The target is a ribbon-helix-helix domain-containing protein from Vibrio.

Target sequence: MVGKFIFEKSSSTYIKKSRSVRVLGHTTSISLENKYWEILDEISRKENMSRGMIISKIYQEAIDNDVKINNFSSILRTVCVIYLESNQKKSV

Starting nanobody, numbered sequentially like the target: EVQLVESGGGLVQPGGSLRLSCAASGRTRGTLYMGWYRQAPGKGRELVAGIILFLGRIGYADSVKGRFTISRDNAKNTLYLQMNSLRPEDTAVYYCAFLDLVNVDGGVGVYWYWGQGTLVTVSS

Predicted complex (target, then binder):
């Protein structure tokens, strides 16, 4: 009998999830790993801003600087990382 | 192409002050983040202070909080670090970094620009 797969458990943290988000008056679909959605929700709570408002600010910056928008997910992942890094250094 | 040039490093006594500057040459577009990092001999690079521009948030490492102040000049695209009450453990090469939006194949990406670093030595 095959035993339990030691690595059978796949973390839902790494599974991509598409969500509809209202960005600058338009509904758009964004696909991110669950962990990044969780971080965006933490940013939303700490900044008292909806996810849509956070994403809209980044999207507007891209548009204002003529940056072609084709795959927004890498930008959002990077923003999540810098947010955690900049705010997690409260105690040594 | 963007180039970052740090300046203001030097030798200073404990308790002294220095002001670091990071000037960007070239056109920066869509900057999301600016930060100061440092690396002491034999150690890894660590965050000192950062500005998340689109949120208007500033963060500091606990080891420098209350002693260091990050700021920028919006018009000149220049990042500053005021370092007061310096200690020997602040001795390091200090780097500035900008995180910019860039166009990449298949969409939008981000790019890290780094300076070459400026040495700060805090010693008697």
């Amino acid at each position: 009998m095959v035993g339990k797969f030691i690595f059978e458990k796949s973390s839902s943290t790494y599974i991509k999830k598409s969500r509809s988000v209202r960005v600058l008056g338009h509904t758009t679909s964004i696909s991110l790993e669950n962990k990044y959605w969780e971080i965006l929700d933490e940013i939303s709570r700490k900044e008292n801003m909806s996810r849509g408002m956070i994403i809209s600010k980044i999207y507007q910056e891209a548009i204002d600087n003529d940056v072609k928008i084709n795959n927004f997910s890498s930008i959002l992942r990077t923003v999540c990382v810098i947010y955690l890094e900049s705010n997690q250094k409260k105690s040594v | 192409e963007v180039q970052l040039v740090e300046s203001g490093g030097g030798l200073v006594q404990p308790g002294g002050s220095l002001r670091l500057s990071c000037a960007a040459s070239g056109r920066t577009r869509g900057t999301l983040y600016m930060g100061w990092y440092r690396q002491a001999p034999g150690k890894g690079r660590e965050l000192v202070a950062g500005i998340i521009l689109f949120l208007g948030r500033i963060g500091y490492a606990d080891s420098v909080k209350g002693r260091f102040t990050i700021s920028r000049d919006n018009a000149k695209n220049t990042l500053y670090l005021q370092m007061n009450s310096l200690r020997p453990e602040d001795t390091a090469v200090y780097y500035c970094a900008f995180l910019d939006l860039v166009n990449v194949d298949g969409g939008v990406g981000v790019y890290w620009y780094w300076g070459q670093g400026t040495l700060v030595t805090v010693s008697s």

All structures here are computed, so every effect on binding is a prediction rather than a measurement.

The first step models tyrosine 33 to valine with glycine 109 to arginine, and the pair appears to impair binding severely. In the starting design, the binder's Tyr33 in CDR1 rests on target Ile82, while its Gly109 in CDR3 only grazes target Ser74 and Ile75. The variant has no reliable pose, and either the lost ring or the added bulk and charge could be responsible.

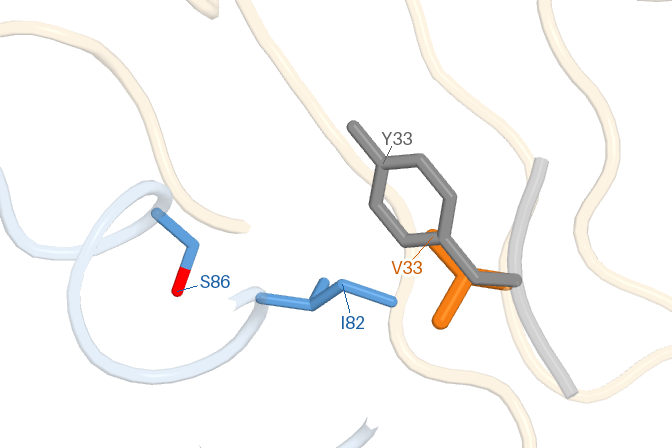
Tyrosine 33 to valine near target Ile82 and Ser86, with the old side chain gray, the new one orange and target residues blue. Throughout, dashed lines are the polar contacts of just the one model drawn; the text goes by what most predictions agree on, which may be fewer bonds.

With glycine 30 to alanine and leucine 101 to isoleucine in place, the binder is predicted to bind better. In CDR1, Ala30 trades a backbone hydrogen bond to target Asn65 for packing against Glu61 and Asn65. In CDR3, Ile101 keeps only target Ile75, where leucine also reached Glu61, Ala62 and Val67. The binder's Arg29 gains a hydrogen bond to the backbone of target Asp66. This variant becomes the current lead.

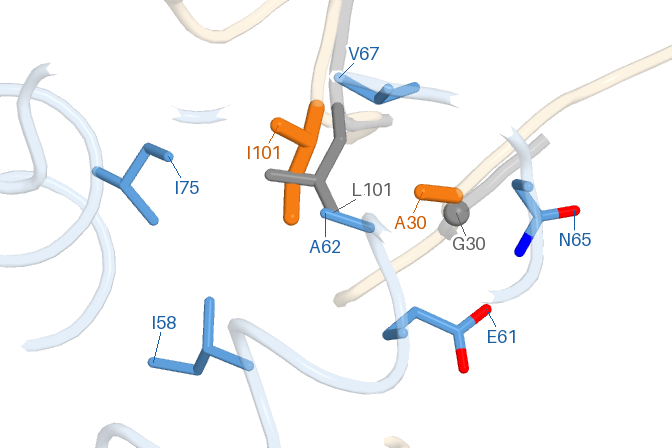
Glycine 30 to alanine and leucine 101 to isoleucine, with target Glu61, Asn65, Val67 and Ile75.

The variant combining tyrosine 33 to methionine, asparagine 103 to alanine and glycine 107 to proline should, by prediction, bind far less tightly than the current lead. Met33 still meets target Ile82, and Pro107 stays marginal. Ala103, however, cannot make asparagine's hydrogen bond to the backbone of target Lys68, and the binder's Arg29 loses its backbone partners too. These losses may matter, but no mutation is isolated.

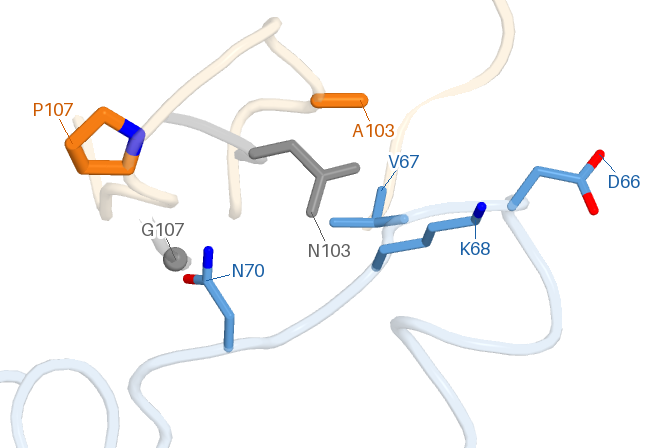
Asparagine 103 to alanine and glycine 107 to proline, with target Val67, Lys68 and Asn70.

Isoleucine 52 to threonine pushes predicted binding sharply downward. The binder's Ile52 in CDR2 sits against target Ile82 and Tyr83, and with threonine the complex cannot be placed with confidence. A smaller, polar side chain probably covers this hydrophobic patch poorly.

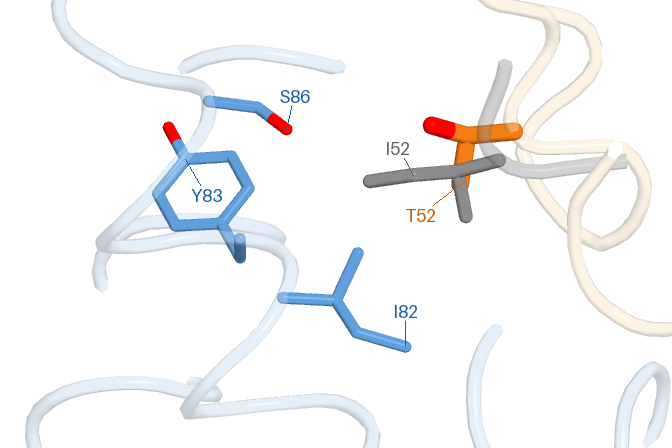
Isoleucine 52 to threonine beside target Ile82 and Tyr83.

The next step models alanine 30 to glycine, which appears to weaken binding. Without the methyl group, packing on target Glu61 and Asn65 fades, and the binder's Arg29 loses its hydrogen bonds. New contacts from binder Leu32 and Ile101 to target Glu61 do not compensate. This reversal suggests that Ala30 contributed to the earlier gain, so it stays.

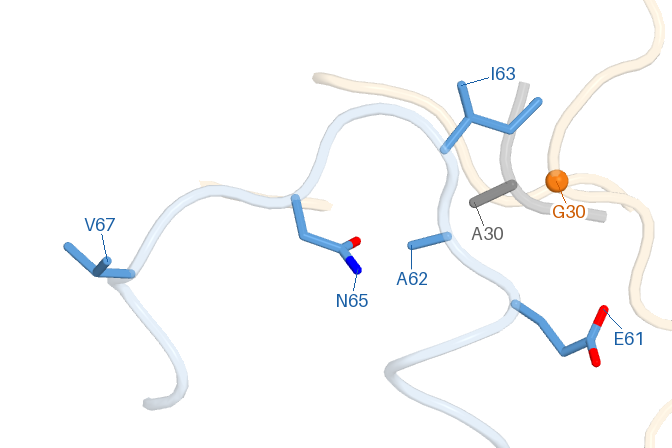
Alanine 30 to glycine near target Glu61, Ala62 and Asn65.

With tyrosine 33 to arginine and valine 102 to proline, the binder is expected to bind far worse. No dependable pose emerges. Arginine puts a charge where the ring met target Ile82, while proline may distort CDR3 at a position that only brushed target Val67. Every replacement of binder Tyr33 so far has fared badly, though always alongside other mutations.

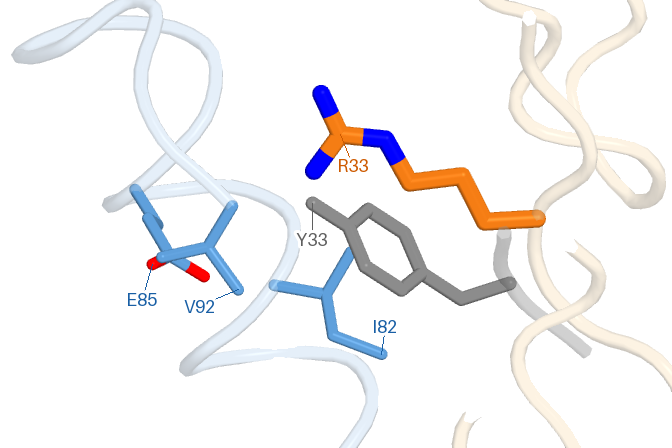
Tyrosine 33 to arginine near target Ile82 and Glu85.

The arginine 29 to glutamine and alanine 30 to serine variant is predicted to bind less tightly than the current lead. Ser30 hydrogen-bonds to target Asn65 and the backbone of Glu61, but Gln29 gives up arginine's bonds to the target backbone at Asn65 and Asp66. The binder's Asn103 also lets go of target Lys68. New hydrogen bonds in one place do not guarantee a net gain.

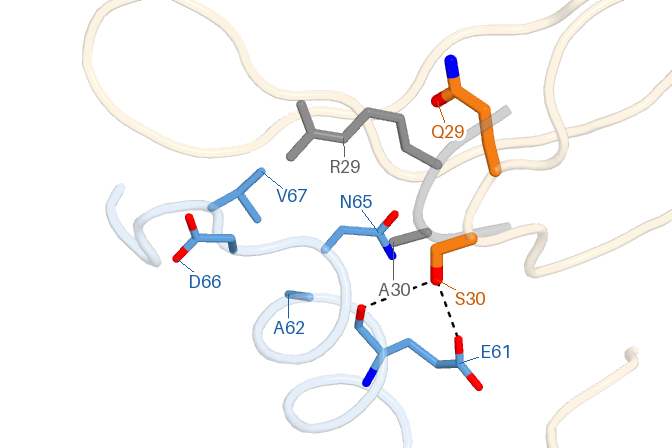
Arginine 29 to glutamine and alanine 30 to serine, with target Glu61, Asn65 and Asp66.

Leucine 55 to glycine drives computed binding steeply down. This CDR2 leucine lies against target Met49 and Tyr83, and removing its side chain leaves no credible pose. The likely cost is lost hydrophobic packing, perhaps with a looser loop as well.

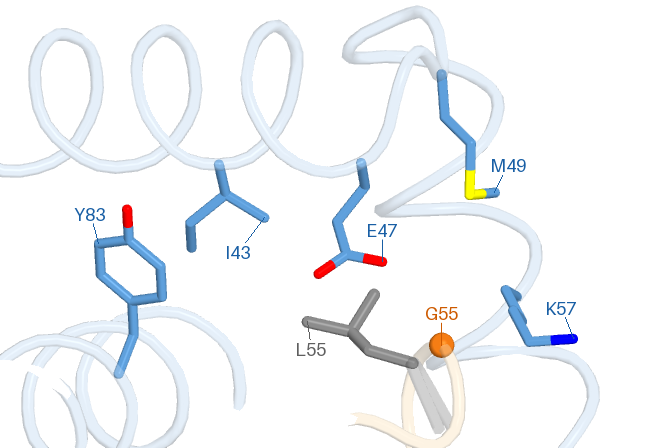
Leucine 55 to glycine near target Glu47, Met49 and Tyr83.

Modeled next is glycine 109 to glutamine, which appears to leave binding about the same. Glycine only skimmed target Ser74 and Ile75, and glutamine finds no lasting partner. The position seems to have room for a larger side chain without rewarding this one, and the current lead keeps Gly109.

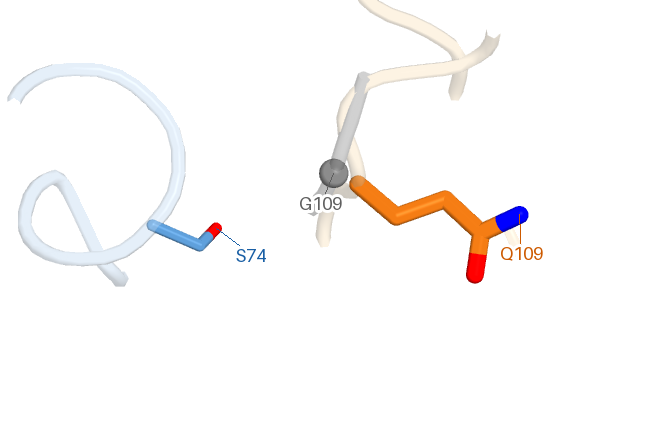
Glycine 109 to glutamine beside target Ser74.

With leucine 55 to alanine and arginine 57 to lysine, predicted binding is far worse. Alanine is probably too short to reach target Met49 and Tyr83. Lysine retains the charge that Arg57 uses for a salt bridge with target Glu47, but the pose is too uncertain to tell whether that bridge survives. The result resembles the one for glycine at binder position 55.

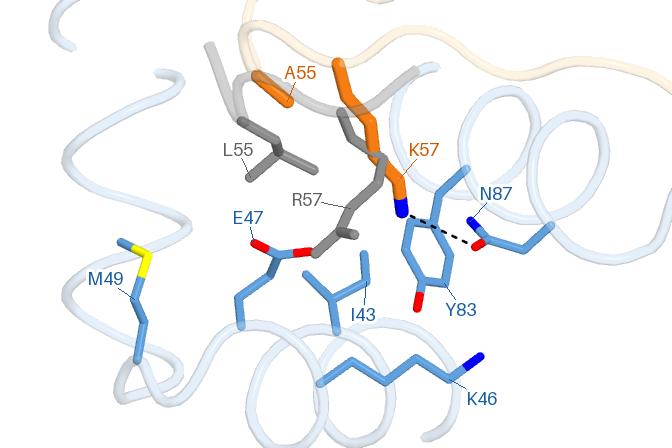
Leucine 55 to alanine and arginine 57 to lysine, with target Glu47, Met49 and Tyr83.

The arginine 29 to glycine variant is expected to bind more tightly than the current lead, and it takes over that role. Arginine's hydrogen bonds to the target backbone at Asn65 and Asp66 disappear, while the binder's Asn103 picks up the Asp66 backbone. The contacts do not fully explain the gain. Glycine may let CDR1 settle more easily, and the arginine bonds were evidently dispensable.

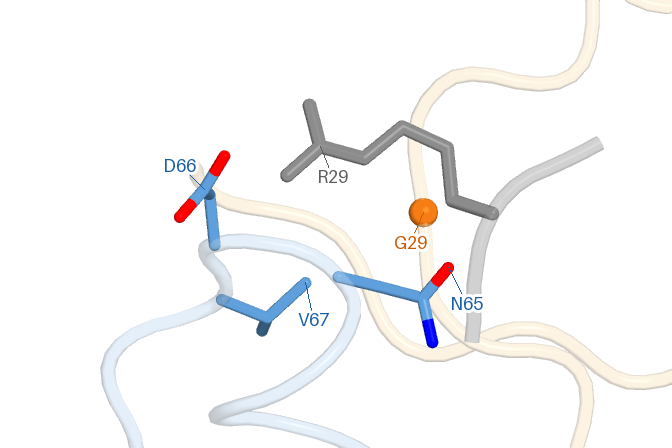
Arginine 29 to glycine near target Asn65, Asp66 and Val67.

Threonine 31 to valine with leucine 32 to asparagine sends predicted binding far lower. In CDR1, Thr31 hardly reaches target Glu61, whereas Leu32 packs against target Ile58. The variant yields no trustworthy pose. A polar amide facing that isoleucine is a plausible cause, although the valine cannot be excluded.

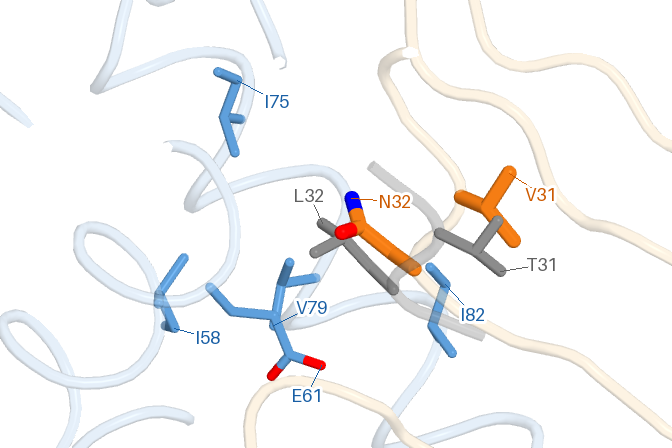
Threonine 31 to valine and leucine 32 to asparagine, with target Ile58 and Glu61.

This step models leucine 55 to methionine, arginine 57 to lysine and glycine 107 to threonine, which together appear to impair binding. Met55 keeps target Tyr83 but exchanges Glu47 and Met49 for Ile43. Lys57 preserves the salt bridge to target Glu47, and Thr107 makes no stable contact. The decline is milder than with glycine or alanine at binder position 55, consistent with a need for hydrophobic bulk there.

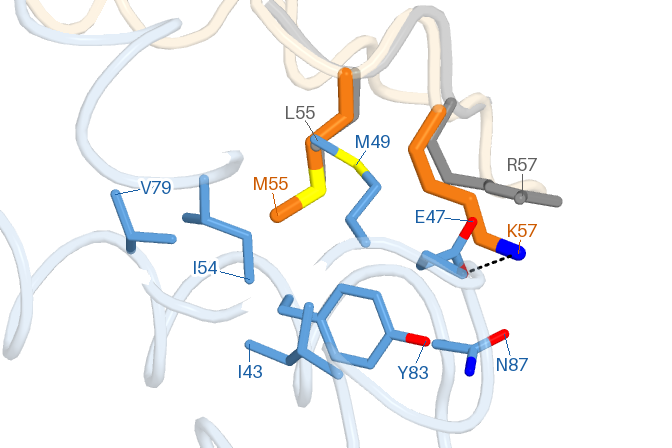
Leucine 55 to methionine and arginine 57 to lysine, with target Ile43, Glu47, Met49 and Tyr83.

With leucine 99 to glutamate, glycine 106 to asparagine and glycine 107 to alanine, the binder is predicted to bind much worse. Leu99 in CDR3 covers target Thr78 and Ile82, and both glycines lie loosely near target Asn70. No convincing pose remains. Burying a carboxylate against Ile82 would be costly, but replacing the glycines may also strain the loop.

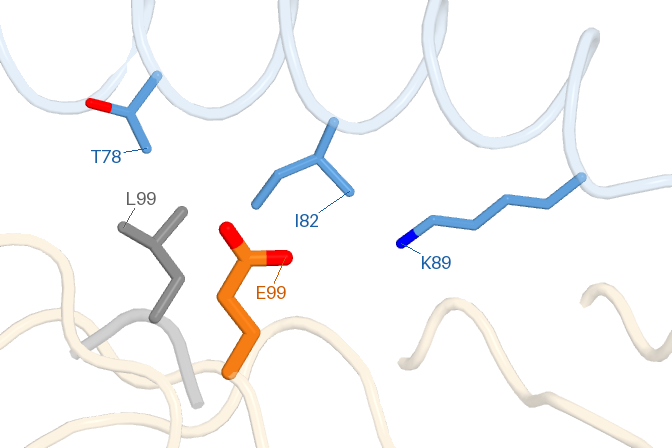
Leucine 99 to glutamate near target Thr78 and Ile82.

The glycine 29 to leucine and glycine 56 to glutamate variant is expected to bind far less tightly than the current lead. Leu29 gains packing on target Val67, while binder Ile101 loses target Ile69 and binder Asn103 loses target Asp66. Position 56 has no consistent contact before or after. These shifts hardly account for so large a drop, which may instead reflect loop shapes that depend on glycine.

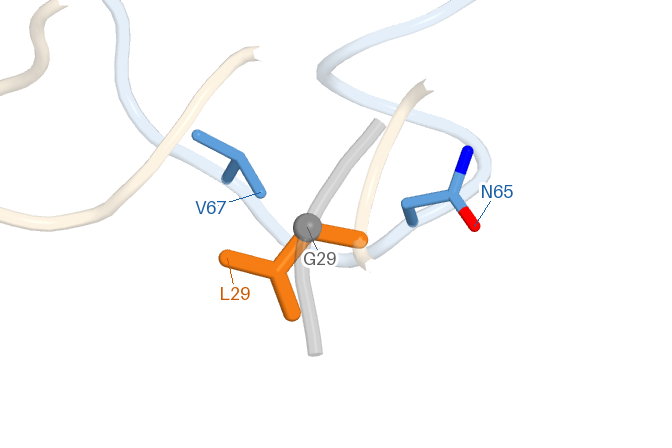
Glycine 29 to leucine beside target Asn65 and Val67.

Leucine 53 to threonine, glycine 107 to glutamate and valine 108 to serine together push predicted binding upward. Thr53 stays clear of the target, and Glu107 only brushes target Asn70. Ser108 gives up valine's contact with target Ile75 but keeps Ile69, and it hydrogen-bonds to the side chain of Asn70 and the backbone of Asn70 and Asn71. A small hydroxyl plausibly suits this polar target loop, though serine is not tested alone. All three mutations enter the current lead.

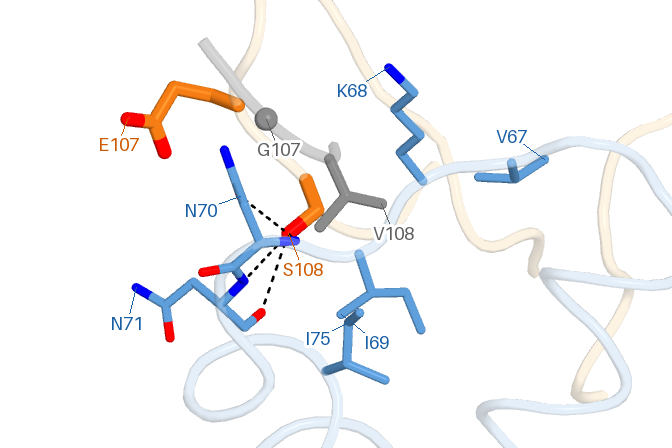
Glycine 107 to glutamate and valine 108 to serine, with target Ile69, Asn70, Asn71 and Ile75.

Leucine 32 to tyrosine with leucine 55 to aspartate appears, when modeled, to impair binding severely. The variant has no well-defined pose. Tyrosine may crowd the space by target Ile58, while aspartate replaces hydrophobic contact with target Met49 and Tyr83 by a negative charge near Glu47. Either could be enough.

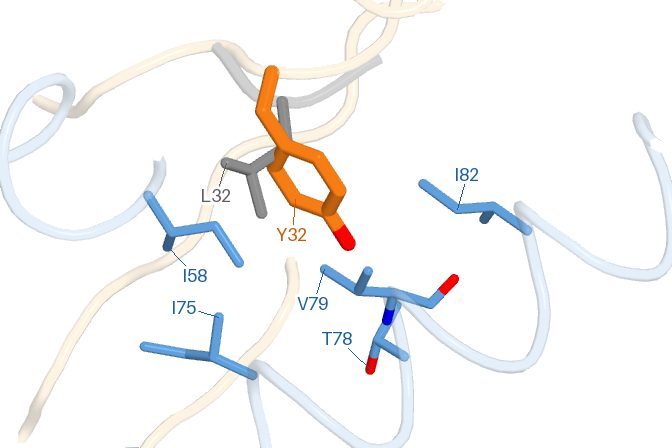
Leucine 32 to tyrosine, laid onto the earlier design's pose, with target Ile58, Thr78, Val79 and Ile82.

With leucine 55 to arginine alone, the binder is predicted to bind far worse. Arg55 forms a salt bridge with target Glu47 but abandons Met49 and Tyr83, and the binder's Trp112 loses target Ile82. Even a complementary charge seems a poor trade for leucine's hydrophobic fit.

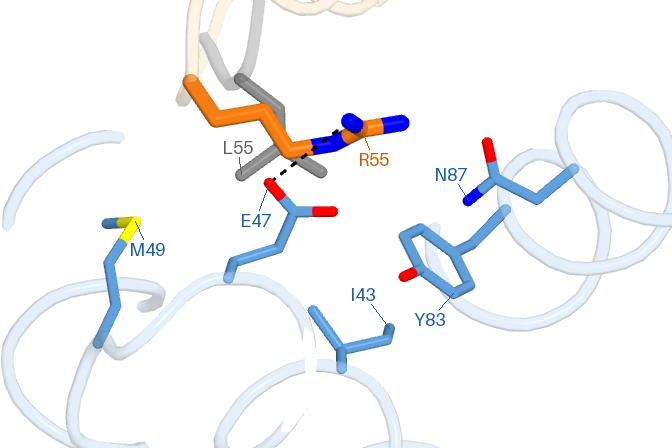
Leucine 55 to arginine near target Glu47, Met49 and Tyr83.

The leucine 32 to phenylalanine variant should bind less tightly than the current lead, according to the model. The ring leaves target Ile58 and settles against Thr78, Val79 and Ile82. Reaching this other hydrophobic surface does not help, which suggests that leucine's shape matters as well as its nonpolar character.

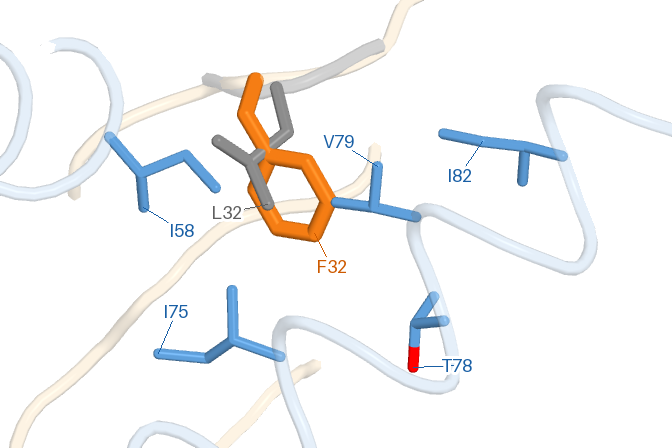
Leucine 32 to phenylalanine with target Ile58, Thr78, Val79 and Ile82.

The best design overall carries arginine 29 to glycine, glycine 30 to alanine, leucine 53 to threonine, leucine 101 to isoleucine, glycine 107 to glutamate and valine 108 to serine. It is predicted to bind far better than the starting nanobody, with a confidently modeled interface.

Final sequence: EVQLVESGGGLVQPGGSLRLSCAASGRTGATLYMGWYRQAPGKGRELVAGIITFLGRIGYADSVKGRFTISRDNAKNTLYLQMNSLRPEDTAVYYCAFLDIVNVDGESGVYWYWGQGTLVTVSS

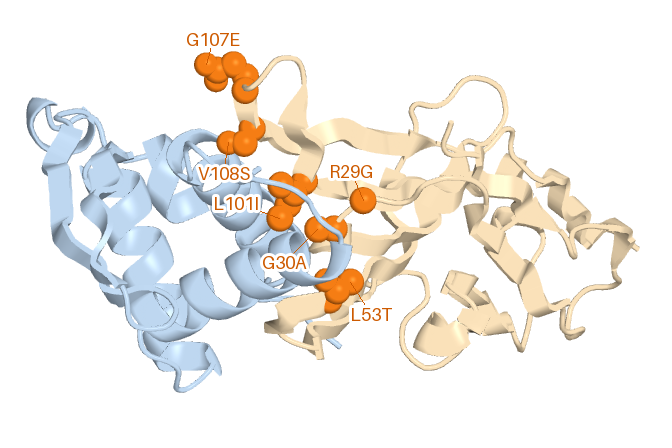
The final complex, with the target pale blue, the binder pale orange and side chains that differ from the start as orange spheres.

The predictions favor close hydrophobic coverage of the target's helices. Binder Leu32 and Phe54 cover target Ile58, while binder Tyr33, Ile52, Leu99 and Trp112 gather around target Ile82. Binder Ile101 and Val110 meet target Ile75, and Leu55 fits against target Met49 and Tyr83. The clearest single-mutation evidence supports keeping leucine at binder positions 32 and 55 and isoleucine at 52.

Around this core, the predictions favor small residues near target Asn65, namely glycine at binder position 29 and alanine at 30. The best design also pairs binder Arg57 with target Glu47, and uses binder Asn103, Gly106 and Ser108 to hydrogen-bond with the target loop from Lys68 to Asn71. The models argue against shrinking the core side chains, making them polar or charged, or putting an aromatic ring at binder position 32, even when the change offers a new contact.